The target was phosphohistidine phosphatase from Hyphomicrobiales.

Target sequence: MPKLLLLRHAKSDWHSGARTDFERPLNARGREAAEAMGAFMAAEGLAPDLVLCSPSKRTRETLELVAKSLQLPEDVRFPEVLYEENDGDYQAVLRNEAGEARCCLVVGHNPMTYEAALSLAGDGASHDMARLAVKYPSGTLSILEFDAPWAELKTGSGRLTGYVRPADLTS

Starting nanobody, numbered sequentially rather than by an antibody scheme: QVQLQESGGGLVQPGGSLRLSCAASGTIPENHVMGWYRQAPGKERELVASILSGGLIGYAESVEGRFTISRDNVKNTLYLQMNSLKPEDTAMYYCRDIYTRSWGQGTQVTVSS

Here is the predicted structure of the unmutated complex.
């Protein structure tokens, strides 16, 4: 049963002096949130055997900070399509790249990350679904489980088994 | 390839109302997630209202209680009723079929006194 860990990069720094959007880093709050999310994932046993991470600075930093607590697999990839603003098709990336992975972590950007969660979540606990319907803040993690292979991903094919914001981890 | 066309934007005073329409050129399956987005000058495009597979509806906090999303499957039209409009609601508004990744061309909403 394939499992998707869908993570939006943590809060970024709009005043960092970075010369391009690609190089824009996390801010201090975002760094703390990414570390907390990594610790949460480790405590819950959410260990991926494949990582697909956008190559941008803020997504790579998010992954690095998550990795302080969470064991990463050897198979970590940086598909450029995950960085394509408004046009990245994260379902297609998963259908084409996830192969036989049991648990895939995607680290990406909105709106693509949020749209992937919205489109794939066909059911789940009512409180998780209601929170997903409202927003997908920086550093948010969705956990989805599928009954079919990655190649057969489609709208509504997943069960949302978790929706966790950084704010949920401070209480 | 369903095409989406927004309409109903315009100039309105604070506190006023507008109803946006998003007409589809064909049938939108009921299991598709549909959304209204907006983009103000110099800002990222944000999702403000969504209607999920199964009919669950979500709103951004900035518009909750003021905006209402709905759909008419006979007319293949998605609506956004916008009440109690504020200057910060000024933006280009887009509808989207999130499953097919289709966008409309947008309709401008301007709220000014």
């Amino acid at each position: 049963m394939p499992k998707l860990l869908l993570l939006r990069h943590a809060k970024s720094d709009w005043h960092s002096g970075a010369r391009t959007d690609f190089e824009r880093p996390l801010n201090a709050r975002g760094r703390e949130a990414a570390e907390a999310m990594g610790a949460f994932m480790a405590a819950e046993g959410l260990a991926p055997d494949l990582v697909l991470c956008s190559p941008s600075k803020r997504t790579r930093e998010t992954l690095e900070l998550v990795a302080k607590s969470l064991q990463l697999p050897e198979d970590v990839r940086f598909p450029e399509v995950l960085y394509e603003e408004n046009d990245g098709d994260y379902q297609a990336v998963l259908r084409n790249e996830a192969g036989e992975a049991r648990c895939c972590l995607v680290v990406g950007h909105n709106p693509m990350t949020y749209e992937a969660a919205l489109s794939l979540a066909g059911d789940g606990a009512s409180h998780d679904m209601a929170r997903l319907a409202v927003k997908y803040p920086s550093g948010t993690l969705s956990i989805l489980e599928f009954d079919a292979p990655w190649a057969e991903l489609k709208t509504g094919s997943g069960r949302l088994t978790g929706y966790v914001r950084p704010a949920d981890l401070t209480s | 390839q369903v095409q989406l066309q927004e309409s109903g934007g315009g100039l309105v005073q604070p506190g006023g109302s507008l109803r946006l329409s998003c007409a589809a050129s064909g049938t939108i399956p009921e299991n598709h997630v549909m959304g209204w987005y907006r983009q103000a000058p110099g800002k990222e495009r944000e999702l403000v209202a969504s209607i999920l597979s199964g009919g669950l509806i979500g709103y951004a906090e900035s518009v909750e209680g003021r905006f209402t999303i709905s759909r008419d499957n006979v007319k293949n039209t998605l609506y956004l009723q916008m009440n109690s409009l504020k200057p910060e609601d000024t933006a280009m508004y887009y509808c989207r079929d999130i499953y097919t990744r289709s966008w409309g061309q947008g309709t401008q909403v301007t709220v000014s006194s």

Nothing was measured at the bench; every structure and every effect on binding was a model's prediction.

The first variant combined p.Ile98Ala and p.Tyr99Phe in the binder's CDR3, where Ile98 had rested against target Glu115 and Tyr99 against target Thr155. The predicted effect on binding was strongly unfavorable, and the starting design remained the parent. The variant could not be placed reliably on the target. Shortening residue 98 may have cost packing, but that effect could not be separated from removal of the tyrosine hydroxyl.

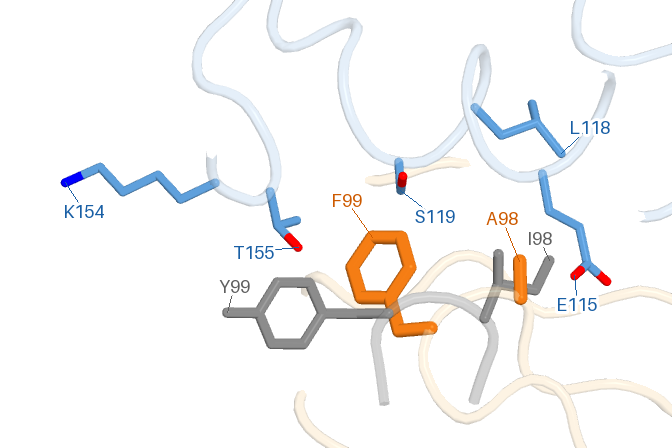
The p.Ile98Ala and p.Tyr99Phe swaps, with old side chains in gray, new ones in orange, and target residues including Glu115 and Thr155 in blue. Dashes in these pictures mark polar contacts in a single prediction; the text follows the consensus of the predictions, so the two can differ.

The swap p.Val33Met altered a CDR1 residue that lay against Leu118 in a target helix. Predicted binding with p.Val33Met worsened, so valine stayed. No dependable complex emerged, but the longer, more flexible methionine plausibly fitted this hydrophobic contact less well than compact valine.

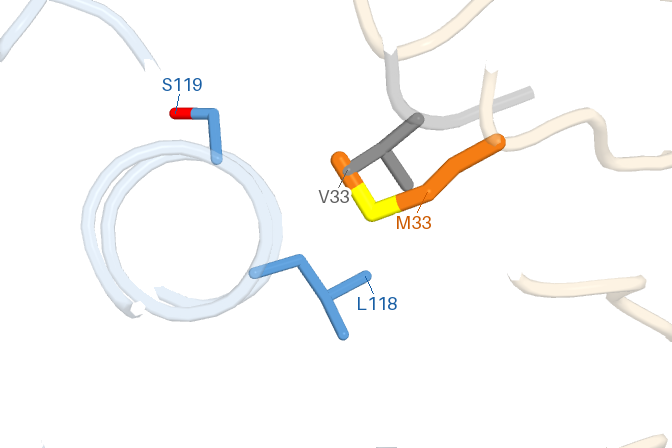
The p.Val33Met swap beside target Leu118 and Ser119.

Next, p.Tyr59Phe was paired with p.Arg101Lys. Tyr59 in CDR2 had only grazed target Ala133 and Val134, whereas Arg101 in CDR3 had hydrogen-bonded to the backbone of target Asp87 and Gly88 and leaned on Asp87 and Asp89. Set against the parent, the variant was predicted to be inferior in binding and was dropped. Its position on the target was uncertain. Lysine keeps the charge but lacks arginine's broad array of hydrogen-bond donors, a possible cause, although neither swap was tried alone.

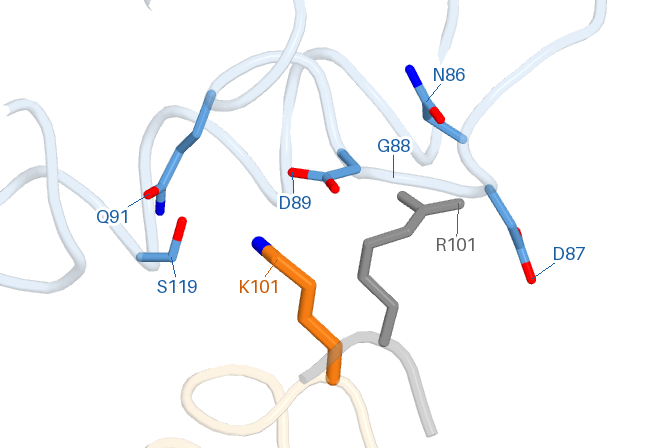
The p.Arg101Lys swap with target residues including Asp87, Gly88 and Asp89.

Another variant joined p.Gly58Ser to p.Tyr99Leu. Gly58 in CDR2 had brushed target Ala133 and Val134, and binder Tyr99 had met target Thr155. Once these swaps were made, the binder was predicted to hold the target far more loosely, and the parent was kept. With no trustworthy structure, crowding at position 58 could not be distinguished from a poor match between leucine and the target's polar threonine.

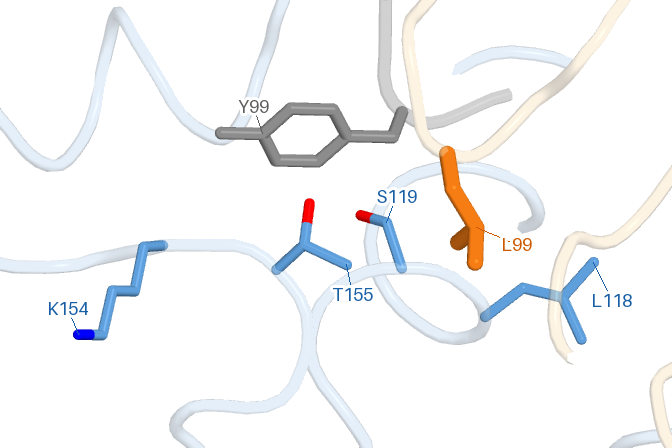
The p.Tyr99Leu swap near target Leu118, Ser119, Lys154 and Thr155.

The single swap p.Tyr99Thr replaced the binder's aromatic ring beside target Thr155 with a short, polar side chain. For this variant, predicted binding improved greatly, and it became the parent. Thr99 kept the packing against Thr155 and added a hydrogen bond to it. A hydroxyl held close to the binder's backbone probably suited this target loop better than one at the far end of a ring.

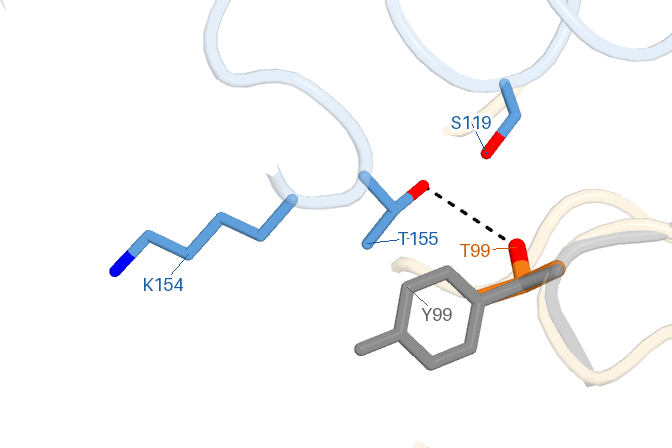
The p.Tyr99Thr swap near target Ser119, Lys154 and Thr155.

In CDR2, p.Leu52Phe and p.Gly58Asp were then made together. Leu52 had nestled against target Leu118 and Ala133, while Gly58 had just reached Ala133. The binder bearing both swaps fell far short of the parent in predicted binding and was discarded. No convincing binding mode was found. Either a rigid ring between the target's helices or a charged group where there had been no side chain could have been responsible.

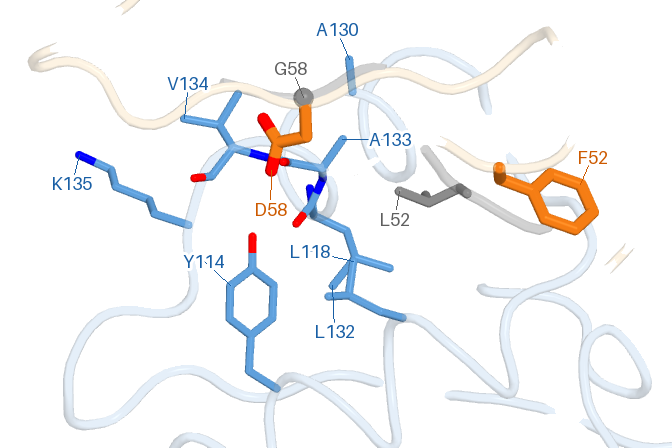
The p.Leu52Phe and p.Gly58Asp swaps laid onto the parent's pose, with target residues including Leu118, Ala133 and Val134.

The swaps p.Arg96Asn and p.Arg101His replaced the CDR3 arginines. Arg96 had packed and formed a salt bridge with target Glu115. Arg101 had formed a salt bridge with target Asp87, besides its backbone hydrogen bonds and packing along that loop. The computed effect on binding was strongly unfavorable, so both arginines stayed. The new contacts could not be established. Losing positive charge opposite an acidic surface was the likely cause, though each swap's share was unknown.

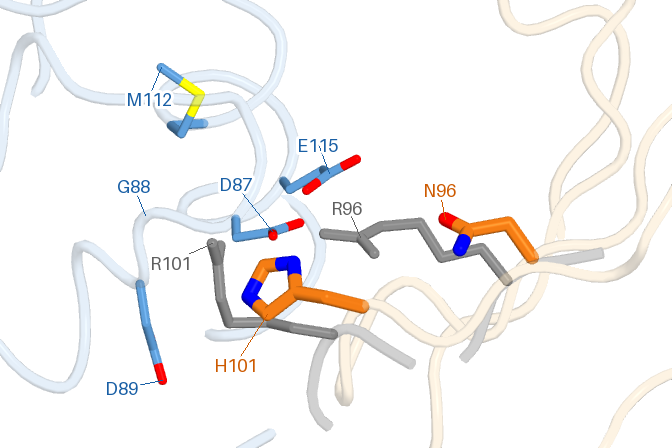
The p.Arg96Asn and p.Arg101His swaps with target residues including Asp87, Asp89 and Glu115.

The swap p.Leu52Phe was also tried alone, again changing the binder's contact with target Leu118 and Ala133. Modelled binding with p.Leu52Phe worsened sharply, and leucine was retained. Again the complex could not be modelled with confidence. Phenylalanine was thus sufficient for a large loss, perhaps because its flat ring could not fit where branched leucine did. The earlier pair therefore revealed little about aspartate at binder position 58.

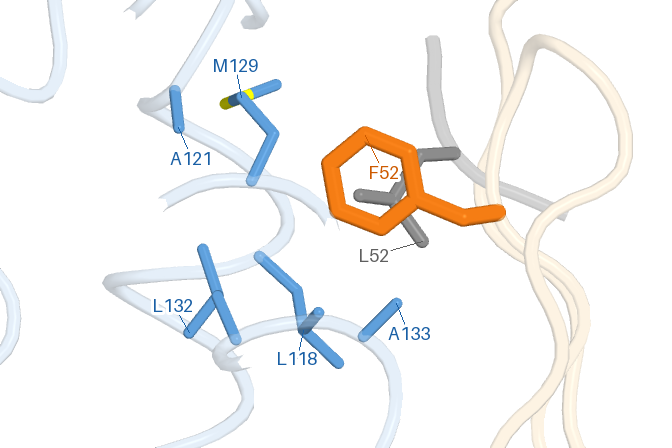
The p.Leu52Phe swap among target Leu118, Ala121, Met129, Leu132 and Ala133.

The swap p.Gly54Asn added a side chain at a CDR2 position that had made no consistent contact with the target. Compared with the parent, this variant was predicted to be superior in binding, and it was carried forward. Asn54 lightly touched target Gly122 and Met129, while binder Leu56 lost its packing against target Ala133. These small changes did not clearly explain the gain.

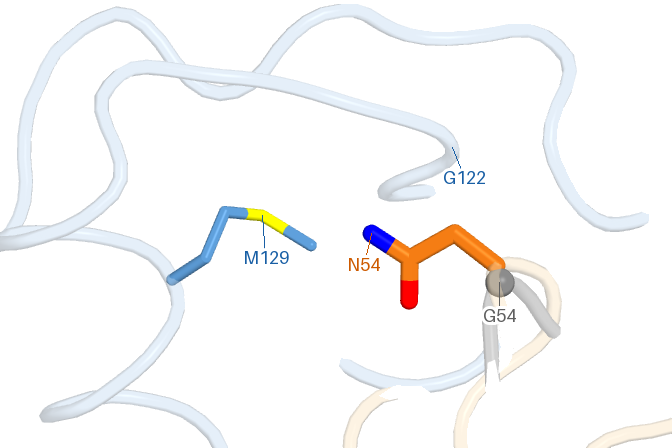
The p.Gly54Asn swap beside target Gly122 and Met129.

Nearby in CDR2, p.Leu56Thr shortened a side chain that had lain against target Met129. With the swap in place, the binder was expected to bind about as before, and the parent was unchanged. Thr56 still met Met129. Elsewhere, binder Ser50 gained a hydrogen bond to the backbone of target Ala133, and binder Ile98 gained packing against target Leu118. Position 56 apparently did not need a large hydrophobic group, and additional contacts did not guarantee a better prediction.

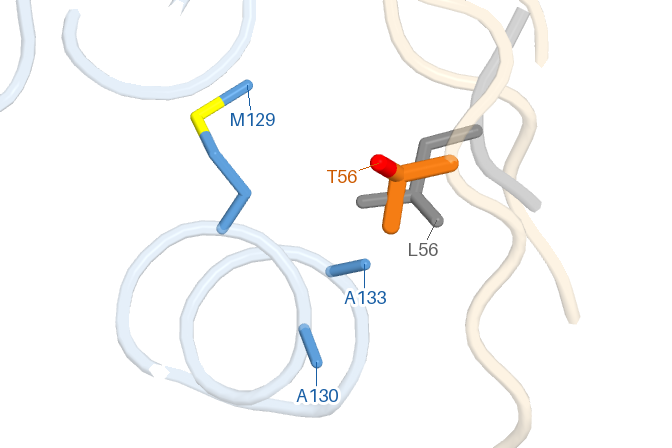
The p.Leu56Thr swap near target Met129, Ala130 and Ala133.

The next variant carried p.Ser53Val and p.Ile98Val. Ser53 in CDR2 had hydrogen-bonded to the backbone of target Ala121, and binder Ile98 had contacted target Glu115. For this variant, predicted binding deteriorated, and neither swap was kept. Val98 still packed against Glu115, but Val53 only skimmed target Leu118, Ser119, Ala121 and Thr155. Binder Thr99 also lost its hydrogen bond to Thr155. Disturbance of these neighboring polar contacts may have accounted for the decline.

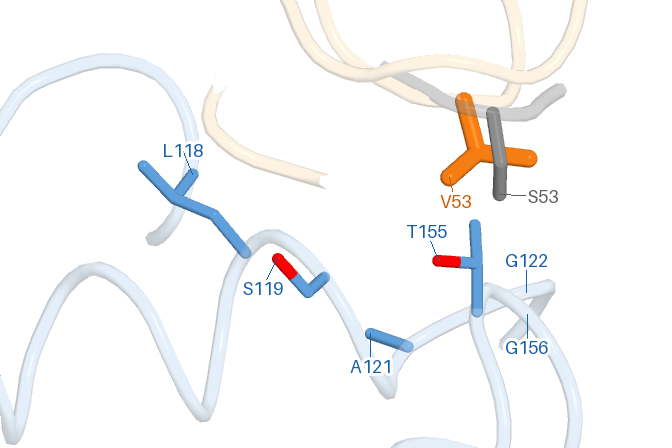
The p.Ser53Val swap with target residues including Ala121, Gly122 and Thr155.

The swap p.Ile98Val was then combined with p.Leu56Thr, at binder positions that had touched target Glu115 and Met129, respectively. The binder bearing this pair performed like the parent in predicted binding and did not replace it. Both new residues kept those contacts. Binder Ser50 gained its hydrogen bond to target Ala133, while framework Glu61 lost a salt bridge with target Lys135. Valine thus seemed tolerable at position 98, leaving p.Ser53Val the likelier cause of the preceding decline.

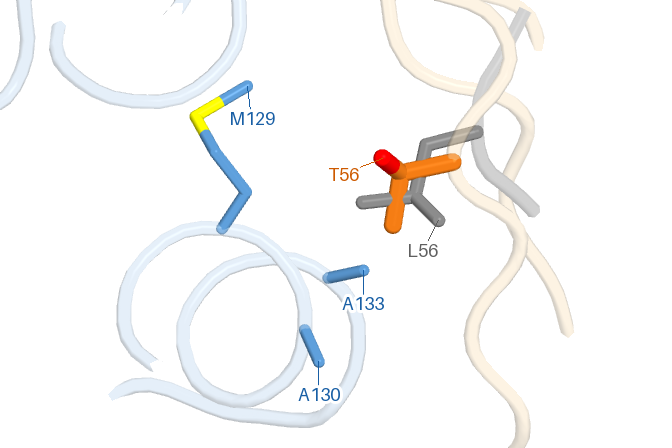
The p.Leu56Thr swap with target Met129, Ala130 and Ala133.

A further pairing joined p.Leu56Thr to p.Thr99Ser. Binder Leu56 had rested on target Met129, and binder Thr99 had both packed against and hydrogen-bonded to target Thr155. The predicted effect on binding was favorable, and both swaps entered the parent. The new residues preserved these interactions. The Ser50 and Ile98 contacts seen with p.Leu56Thr alone reappeared, and binder Leu52 now also reached target Met129. Because p.Leu56Thr alone had been neutral, serine probably made the difference, at least alongside Thr56. Shedding a methyl group while keeping the hydroxyl may have let the loops settle more comfortably.

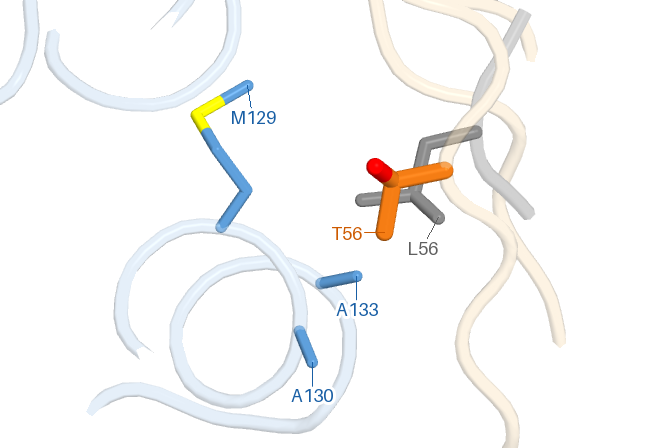
The p.Leu56Thr swap alongside target Met129, Ala130 and Ala133.

The swap p.Ser53Phe enlarged a binder residue that, in this parent, lay against target Gly122. Predicted binding with p.Ser53Phe held, and serine was retained. Phe53 spread across target Gly122, Thr155 and Gly156. Binder Arg101 gained a hydrogen bond to the backbone of target Gly88, but binder Leu52 lost its packing against target Leu118. The gains and losses may have cancelled. Position 53 apparently had room for a ring and no strict need for a hydroxyl, so any earlier difficulty with valine may have reflected its branching near the backbone or the different parent.

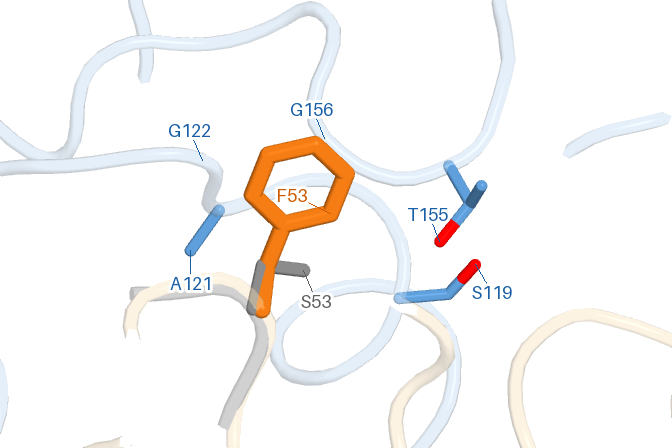
The p.Ser53Phe swap with target residues including Gly122, Thr155 and Gly156.

The swaps p.Ser50Trp and p.Gly58Met enlarged two small CDR2 residues. Ser50 had hydrogen-bonded to the backbone of target Ala133, and Gly58 had made glancing contact with Ala133 and Val134. Set against the parent, the variant was far inferior in computed binding and was set aside. It adopted no reliable orientation on the target. The added bulk probably prevented close approach to this helix, though neither swap could be blamed individually.

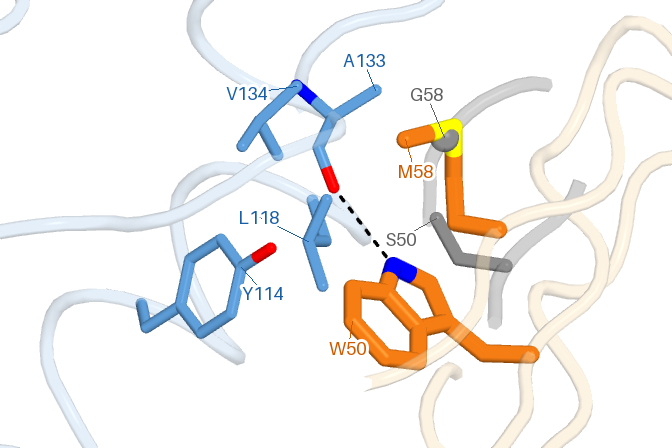
The p.Ser50Trp and p.Gly58Met swaps near target Tyr114, Leu118, Ala133 and Val134.

The swap p.Tyr59Ile changed a CDR2 residue that had scarcely reached target Val134. Once it was made, the binder was predicted to bind much as before, and the parent stood. Ile59 made similarly faint contact with Val134, suggesting that this side chain contributed little to the interface.

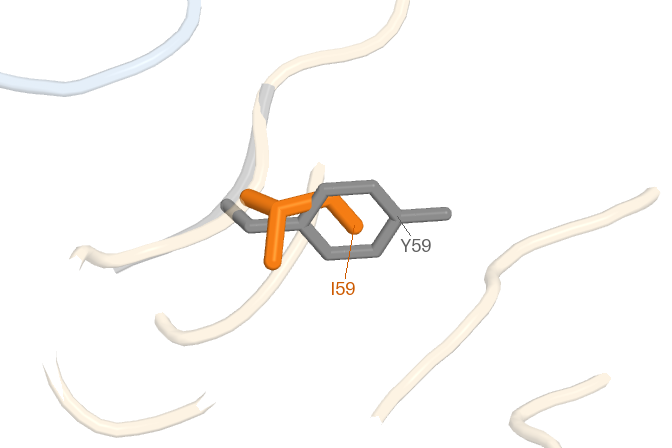
The p.Tyr59Ile swap, with no target residue near enough to be drawn.

The best design overall carried p.Gly54Asn, p.Leu56Thr and p.Tyr99Ser, the last reached by way of threonine. It was predicted to bind far better than the starting nanobody, and its interface was modelled with confidence.

Final sequence: QVQLQESGGGLVQPGGSLRLSCAASGTIPENHVMGWYRQAPGKERELVASILSNGTIGYAESVEGRFTISRDNVKNTLYLQMNSLKPEDTAMYYCRDISTRSWGQGTQVTVSS

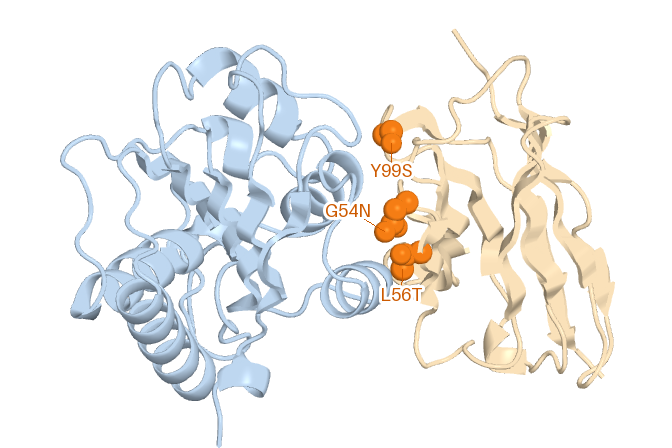
The whole final complex, with the target in pale blue, the binder in pale orange and the side chains that differ from the start as orange spheres.

Taken together, the predictions favored modest hydrophobic side chains against the target's helices. Binder Val33, Leu52 and Ile98 gathered around target Leu118, with Leu52 extending to Met129, Leu132 and Ala133. Opposite the acidic residues they favored arginine, with binder Arg96 pairing with target Glu115 and binder Arg101 engaging the target loop from Asp87 to Asp89. Framework Tyr37, Leu47 and Glu61 met target Glu115, Tyr114 and Lys135, respectively, but were never varied.

The clearest predicted preference was for a short, hydroxyl-bearing side chain at binder position 99, able to hydrogen-bond to target Thr155. Asparagine was favored over glycine at binder position 54, while position 56 accepted leucine or threonine. The predictions argued against methionine at binder position 33 and phenylalanine at 52. Less directly, because the evidence came from paired swaps, they also argued against valine at 53, replacing the CDR3 arginines, and enlarging binder Ser50 or Gly58 where they approached target Ala133.